Client: How does a binder hold on to a surface that mixes greasy side chains with backbone groups needing hydrogen-bond partners? That is the problem at this site on a beta-class carbonic anhydrase from Prevotellaceae.

The target sequence is: MIDEMMRYNRGFVERREYEQFVTSKYPDKRIAIVTCMDTRLIELLPAALGIRNGDVKIIKNAGATITNPFDSTMRSLLVAVYELGVNEVMIIGHTGCGVQGMDASEMLELMRKRGIPDDHISLMRHCGIDLDSWLHGF

The starting 72-residue minibinder is: QRLRLRVRRLNPMLFVVRQSPEDLNFQMSNGLGLNQSYDDDGVIYVYVYDGDDVHVYPYDGDDDEVVYDYDQ

Structure prediction before any mutation:
Amino acid sequence: MIDEMMRYNRGFVERREYEQFVTSKYPDKRIAIVTCMDTRLIELLPAALGIRNGDVKIIKNAGATITNPFDSTMRSLLVAVYELGVNEVMIIGHTGCGVQGMDASEMLELMRKRGIPDDHISLMRHCGIDLDSWLHGF
Amino acid sequence: QRLRLRVRRLNPMLFVVRQSPEDLNFQMSNGLGLNQSYDDDGVIYVYVYDGDDVHVYPYDGDDDEVVYDYDQ
Repeated sequence: MIDEMMRYNRGFVERREYEQFVTSKYPDKRIAIVTCMDTRLIELLPAALGIRNGDVKIIKNAGATITNPFDSTMRSLLVAVYELGVNEVMIIGHTGCGVQGMDASEMLELMRKRGIPDDHISLMRHCGIDLDSWLHGF
Repeated sequence: QRLRLRVRRLNPMLFVVRQSPEDLNFQMSNGLGLNQSYDDDGVIYVYVYDGDDVHVYPYDGDDDEVVYDYDQ
């Protein structure tokens, strides 16, 4: 699958199709969007808001969540607001989000089935990660 | 100082909470997390976590923005 994407990219470069996407790091609409990583939003979100390349910053995570004020999403928002000229934030959720109702114990069992040793899970807890909270959804 | 939650449905599939830089600063200063969910009846719930408690703000309007204020 990745090799097919690389072949597509070679054609994209040979045809110089990247030129139509040239813009700056400063979002023209001065907006940052936090949204879900759900595959269904890749085209839906830009279409629903009439946005195109260069208009906004988009930050994606599982569930469009700010889990604590020091997570990766919040850090990205600080850069967007204080370095990149963003003056408004939109946190956009969607119906049928997979994080809603996520069960930490089920996720840990799936991880074990895929080969994560129990002593590695115990080590993560020893390092101060509250796995039950971290993997639990709403 | 407060966290202002401006909640709106964008369309049948998407909903938004709008925030200003002041709202972000309040979240950092007070250690707050933010999440949202959507139930089978079409109600959007915005959750604010202050470390010990979960504060829940329900939104069931389709086209109108609702504004909630969170104070400690």

Consultant: It begins by pairing a strand with the target's strand and laying a helix against a target helix. All structures and binding effects here are computed, not measured. Each variant is built on and compared with the baseline, the best design so far.

Client: Evaluate proline in place of Leu14 with tyrosine in place of Val17 in the binder.

Consultant: It probably underperforms the baseline by far, with no reliable binding mode. Both sit in the pairing strand, where Leu14 touches target Leu44, Ile92 and His94, and Val17's backbone bonds to target Ile91. Proline suits strands poorly, though either substitution could be responsible.

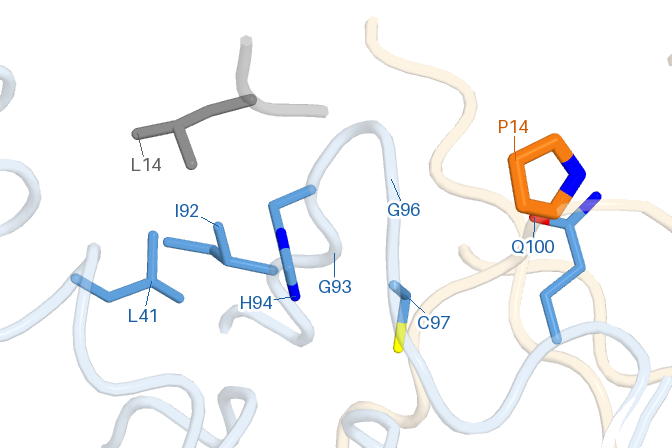
Proline in place of Leu14, overlaid on the baseline pose near target Ile92 and His94, with the old side chain gray, the new one orange and target residues blue. Dashes in these pictures mark polar contacts in a single prediction; the description keeps to bonds found in a majority of the models.

Client: Would you keep or drop tyrosine in place of Arg18 with glutamine in place of Leu24?

Consultant: Drop it; predicted binding suffers badly, and no clear pose emerges. Arg18 forms a salt bridge with target Glu88, while helical Leu24 rests against target Met74 and Leu77. Losing the charge, the nonpolar contact or both may explain it.

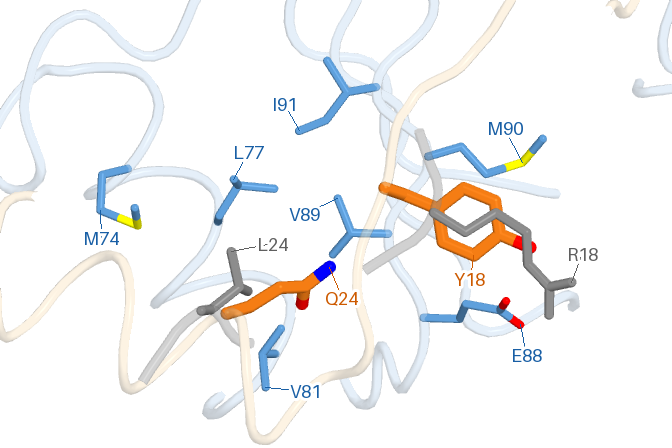
Tyrosine in place of Arg18 and glutamine in place of Leu24, overlaid on the baseline pose near target Glu88, Met74 and Leu77.

Client: Describe binding with isoleucine in place of Leu14 and phenylalanine in place of Tyr38.

Consultant: It is predicted to be far weaker, with no dependable placement. Tyr38, in the binder's third strand, meets target Thr95 and Gln100. Phenylalanine only removes its hydroxyl, while isoleucine moves Leu14's branch nearer the backbone, perhaps spoiling the fit.

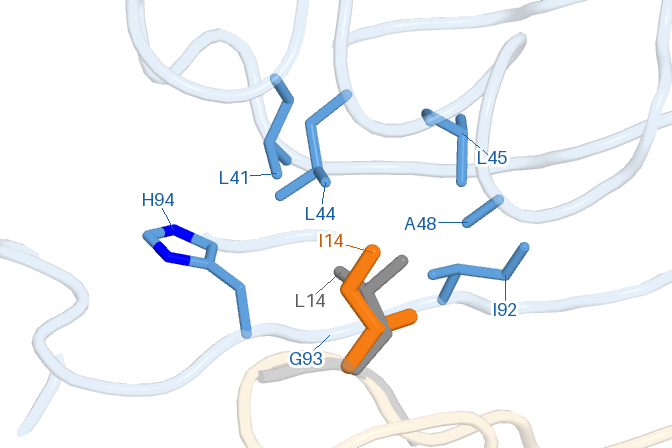
Isoleucine in place of Leu14, near target Leu44, Ile92 and His94.

Client: Evaluate isoleucine in place of Leu14 with asparagine in place of Leu24.

Consultant: It probably falls far below the baseline, and its position is uncertain. Short, polar asparagine seems ill suited to target Met74 and Leu77, but isoleucine shares the suspicion.

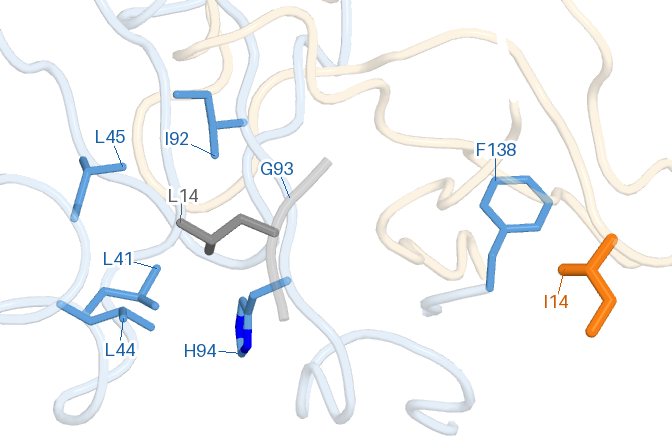
Isoleucine in place of Leu14, overlaid on the baseline pose near target Leu44 and Ile92.

Client: Keep or drop tyrosine in place of Leu14, alone?

Consultant: Drop it; modelled binding suffers greatly, with no trustworthy pose. This isolates position 14, suggesting that the space by target Leu44, Ile92 and His94 suits leucine's shape better than a bulky ring.

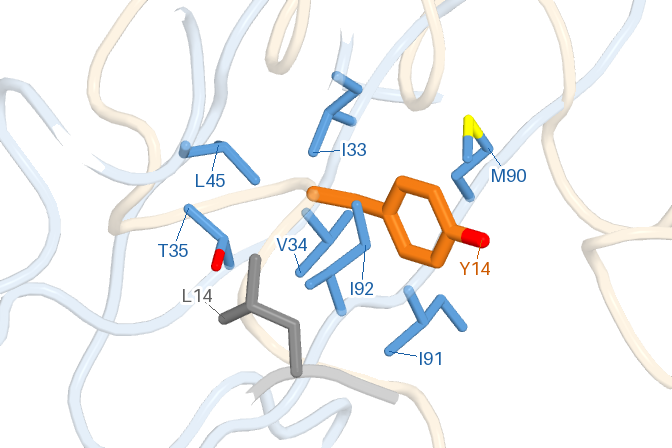
Tyrosine in place of Leu14, overlaid on the baseline pose near target Leu45, Met90 and Ile92.

Client: How does the variant with lysine in place of Arg18 and valine in place of Gln19 bind?

Consultant: More weakly, by prediction. Lysine keeps the salt bridge to target Glu88. Valine, next along the strand, retains the backbone bond to target Val89 and the contact with Ile91, and adds packing against Val89. These contacts don't explain the decline.

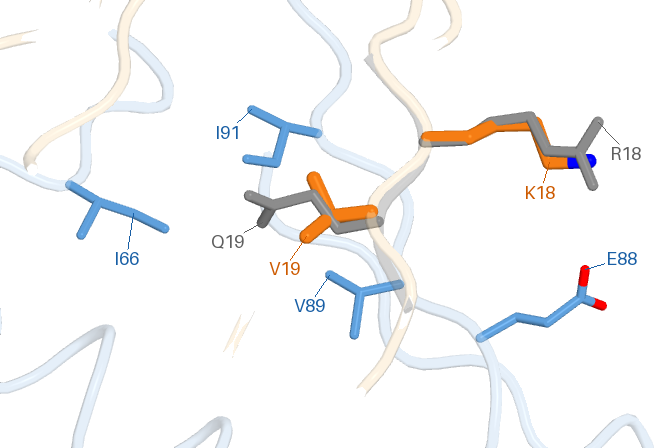
Lysine in place of Arg18 and valine in place of Gln19, near target Glu88, Val89 and Ile91.

Client: Evaluate alanine in place of Gln19 with tyrosine in place of Ser37.

Consultant: It probably underperforms. Alanine keeps the backbone bond but no longer reaches target Ile91. Tyrosine, in the third strand, adds target Phe138 to serine's contact with Gln100. The lost reach may outweigh that gain.

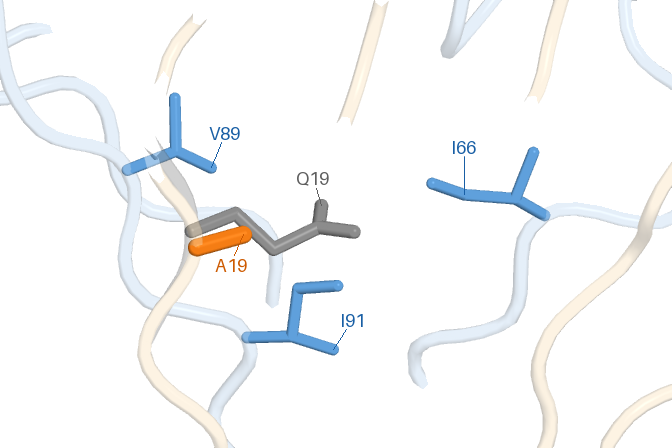
Alanine in place of Gln19, near target Val89 and Ile91.

Client: Keep or drop alanine in place of Leu10 with serine in place of Pro12?

Consultant: Drop it; expected binding suffers severely, and the pose is unresolved. Leu10, in the first strand, leans on target Ile92, while Pro12 only grazes target Thr95. Proline's rigidity may help shape the loop, but the two effects can't be separated.

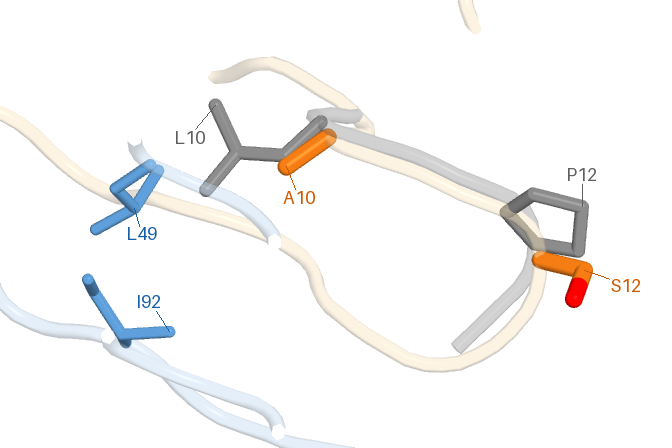
Alanine in place of Leu10 and serine in place of Pro12, near target Leu49 and Ile92.

Client: Describe binding with isoleucine in place of Gln36.

Consultant: It is predicted to be about the same. This third-strand position trades a hydrogen bond to target Ala64's backbone for faint contact with Gly63, Ile91 and Gly93, so that bond seems dispensable.

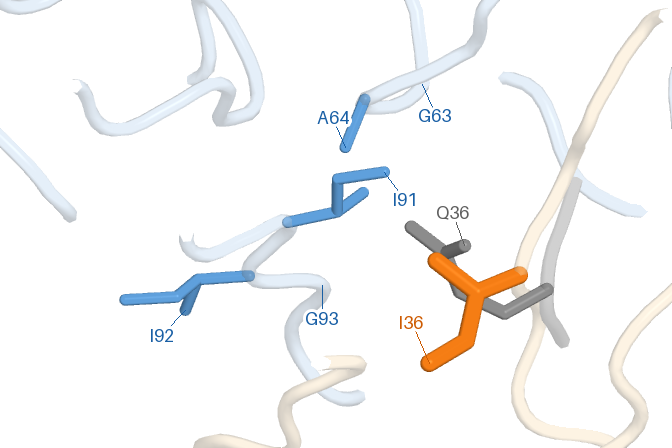
Isoleucine in place of Gln36, near target Gly63, Ala64, Ile91 and Gly93.

Client: Evaluate valine in place of Ser37 with phenylalanine in place of Tyr38.

Consultant: It probably matches the baseline, which stays. Valine adds contact with target Phe138, and phenylalanine stays against target Thr95, though the backbone bond to Gln100 goes. Phenylalanine's tolerance here points toward isoleucine at 14 as the trouble in their earlier pairing.

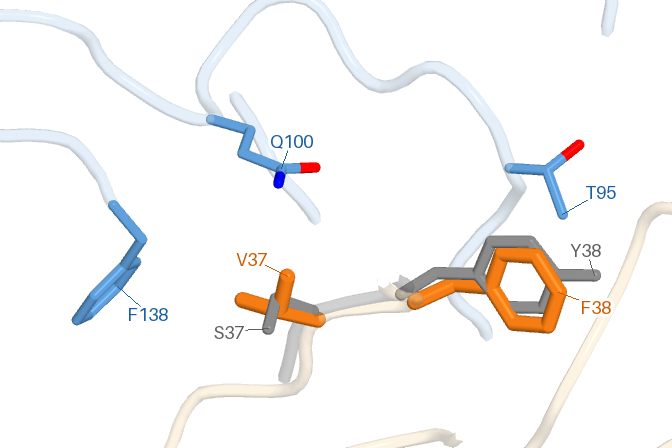
Valine in place of Ser37 and phenylalanine in place of Tyr38, near target Thr95, Gln100 and Phe138.

Client: Keep or drop glycine in place of Met13?

Consultant: Drop it; predicted binding suffers. The loop keeps its backbone bond to target Thr95 but loses contact with Leu44, and binder Leu14 slips off target Ile92. A nonpolar side chain here seems to steady both.

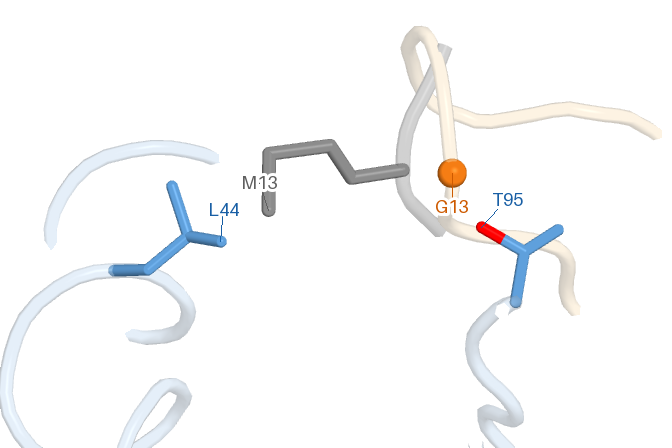
Glycine in place of Met13, near target Leu44 and Thr95.

Client: Describe binding with serine in place of Asn11 and glutamine in place of Leu14.

Consultant: It is computed to be far weaker, with no credible pose. Asn11, in the first strand, merely brushes target Ala48, so a polar amide in Leu14's largely greasy niche is the likelier cause.

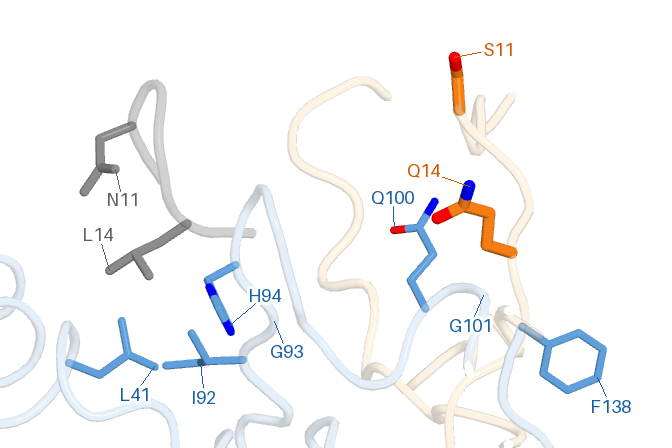
Serine in place of Asn11 and glutamine in place of Leu14, overlaid on the baseline pose near target Ile92 and His94.

Client: Evaluate tyrosine in place of Leu14 with leucine in place of Gln19.

Consultant: It probably underperforms by a wide margin, with no settled placement. Tyrosine alone does likewise, so this says little about leucine beside target Ile91.

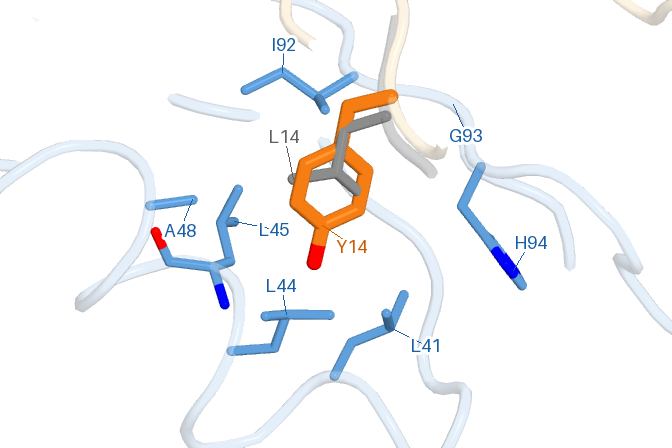
Tyrosine in place of Leu14, near target Leu44, Ile92 and His94.

Client: Keep or drop glycine in place of Pro21?

Consultant: Drop it; modelled binding suffers. Proline, early in the binder's helix, nestles against target Val81 and Asn87. Glycine offers a backbone bond to Asn87 instead, which apparently can't replace the ring's packing and stiffness.

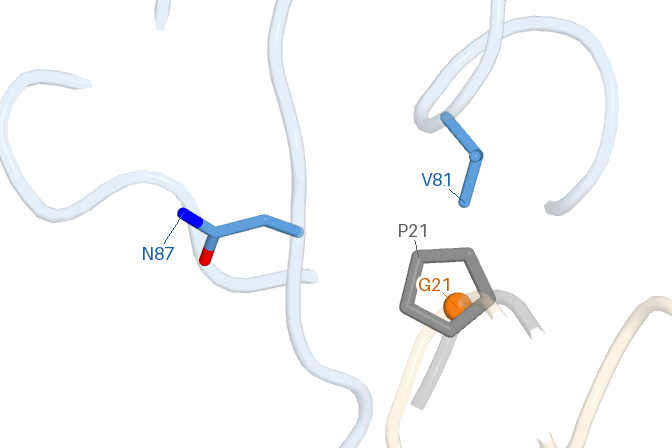
Glycine in place of Pro21, near target Val81 and Asn87.

Client: Describe binding with leucine in place of Met13 and glutamate in place of Tyr38.

Consultant: It is predicted to be tighter, and this becomes the baseline. Leucine preserves methionine's contacts with target Leu44 and Thr95. Glutamate hydrogen-bonds to Thr95, where tyrosine only rested, and keeps the backbone bond to Gln100. Binder Pro12 and Gln36 gain hydrogen bonds to target Thr95 and Ile91, respectively. Better polar pairing may help, but neither substitution earns the credit alone.

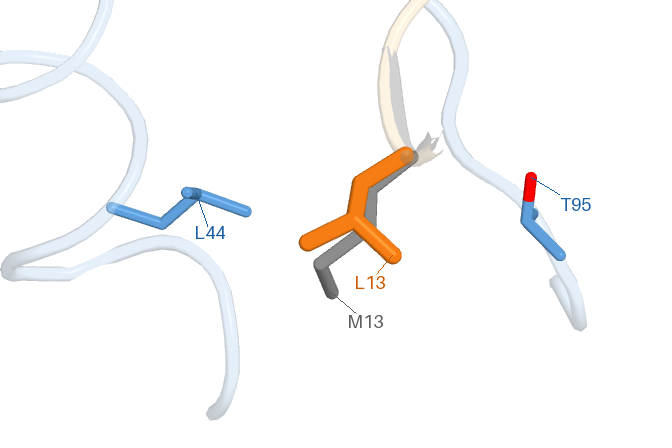
Leucine in place of Met13, near target Leu44 and Thr95.

Client: Evaluate leucine in place of Gln19 with methionine in place of Gln36.

Consultant: It probably outperforms the baseline, so both carry forward. Leucine keeps glutamine's contacts with target Val89 and Ile91. Methionine exchanges a hydrogen bond to Ile91's backbone for packing against Ile91 and Ile92. Together they plausibly cover this greasy strand better, although binder Leu10 leaves target Ile92.

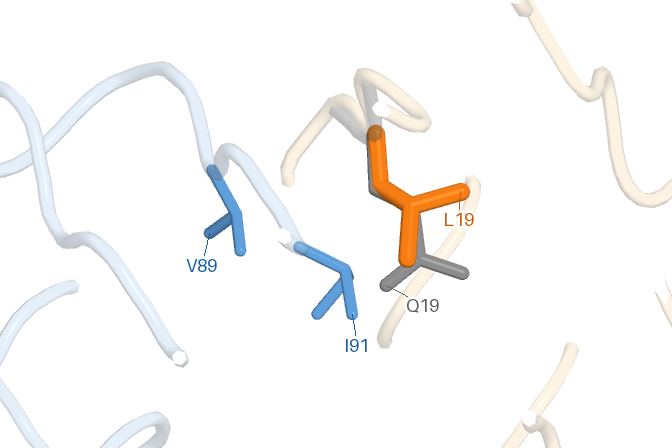
Leucine in place of Gln19, near target Val89 and Ile91.

Client: Keep or drop methionine in place of Arg9 with methionine in place of Leu34?

Consultant: Drop it; expected binding suffers. Position 9, in the first strand, loses its glancing contact with target Thr95. Position 34, in the third, keeps its backbone bond to target Ile66 but leaves Ile91. Binder Pro12 and Glu38 also lose their hydrogen bonds to Thr95, which may contribute.

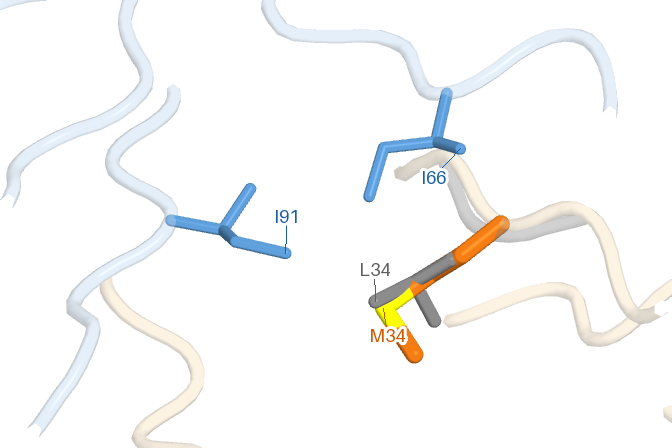
Methionine in place of Leu34, near target Ile66 and Ile91.

Client: Describe binding with arginine in place of Asn35 and tyrosine in place of Glu38.

Consultant: It is predicted to be far weaker. Arginine, in the third strand, stays against target Thr65 and Phe138 and adds bonds to the backbone of Ser133 and His136. Tyrosine bonds to target Gly96's backbone, but the hydrogen bonds from binder positions 12 and 38 to Thr95 disappear. The contacts don't account for so large a drop.

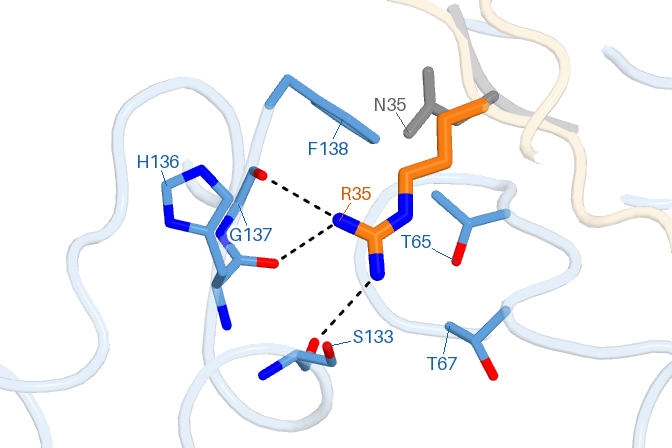
Arginine in place of Asn35, near target Thr65, Ser133, His136 and Phe138.

Client: Evaluate isoleucine in place of Asn25.

Consultant: It probably outperforms the baseline, and it carries forward. This helix position swaps a hydrogen bond to target Tyr82 for nonpolar contact with it. Binder Met28 shifts from target Pro69 to Phe70 and Met74, and Leu24 regains Met74, suggesting a better-seated helix.

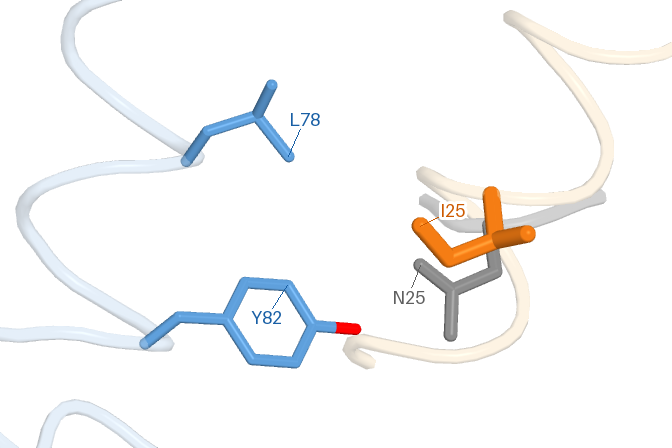
Isoleucine in place of Asn25, near target Leu78 and Tyr82.

Client: Which design is best overall?

Consultant: This one, with Leu13, Leu19, Ile25, Met36 and Glu38. It is predicted to bind far better than the start, with a confidently modelled interface.

Its sequence is: QRLRLRVRRLNPLLFVVRLSPEDLIFQMSNGLGLNMSEDDDGVIYVYVYDGDDVHVYPYDGDDDEVVYDYDQ

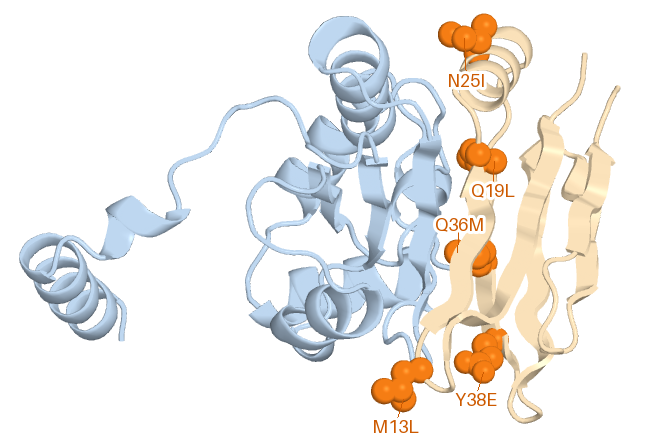
The final complex, with the target pale blue, the binder pale orange and side chains that differ from the start as orange spheres.

Client: What does this target want from a binder?

Consultant: The predictions favor backbone pairing from binder positions 13, 15, 17 and 19 along target Val89 to Thr95, and from 34 to Ile66. They favor leucine at 14, a nonpolar side chain at 13 for target Leu44, and a helix presenting Pro21, Leu24, Ile25 and Met28 to the target's Met74 to Tyr82 stretch. Leu19 with Met36 suits target Ile91 and Ile92, while polar groups fit at the edges, with Arg18 facing target Glu88 and Glu38 facing Thr95, though evidence for these comes from paired substitutions.

They argue against replacing Leu14, against glycine at 13 or 21 and, less certainly, against polar residues at 24. An added hydrogen bond is no guarantee of better predicted binding, and beside target Tyr82 nonpolar contact appears to serve better.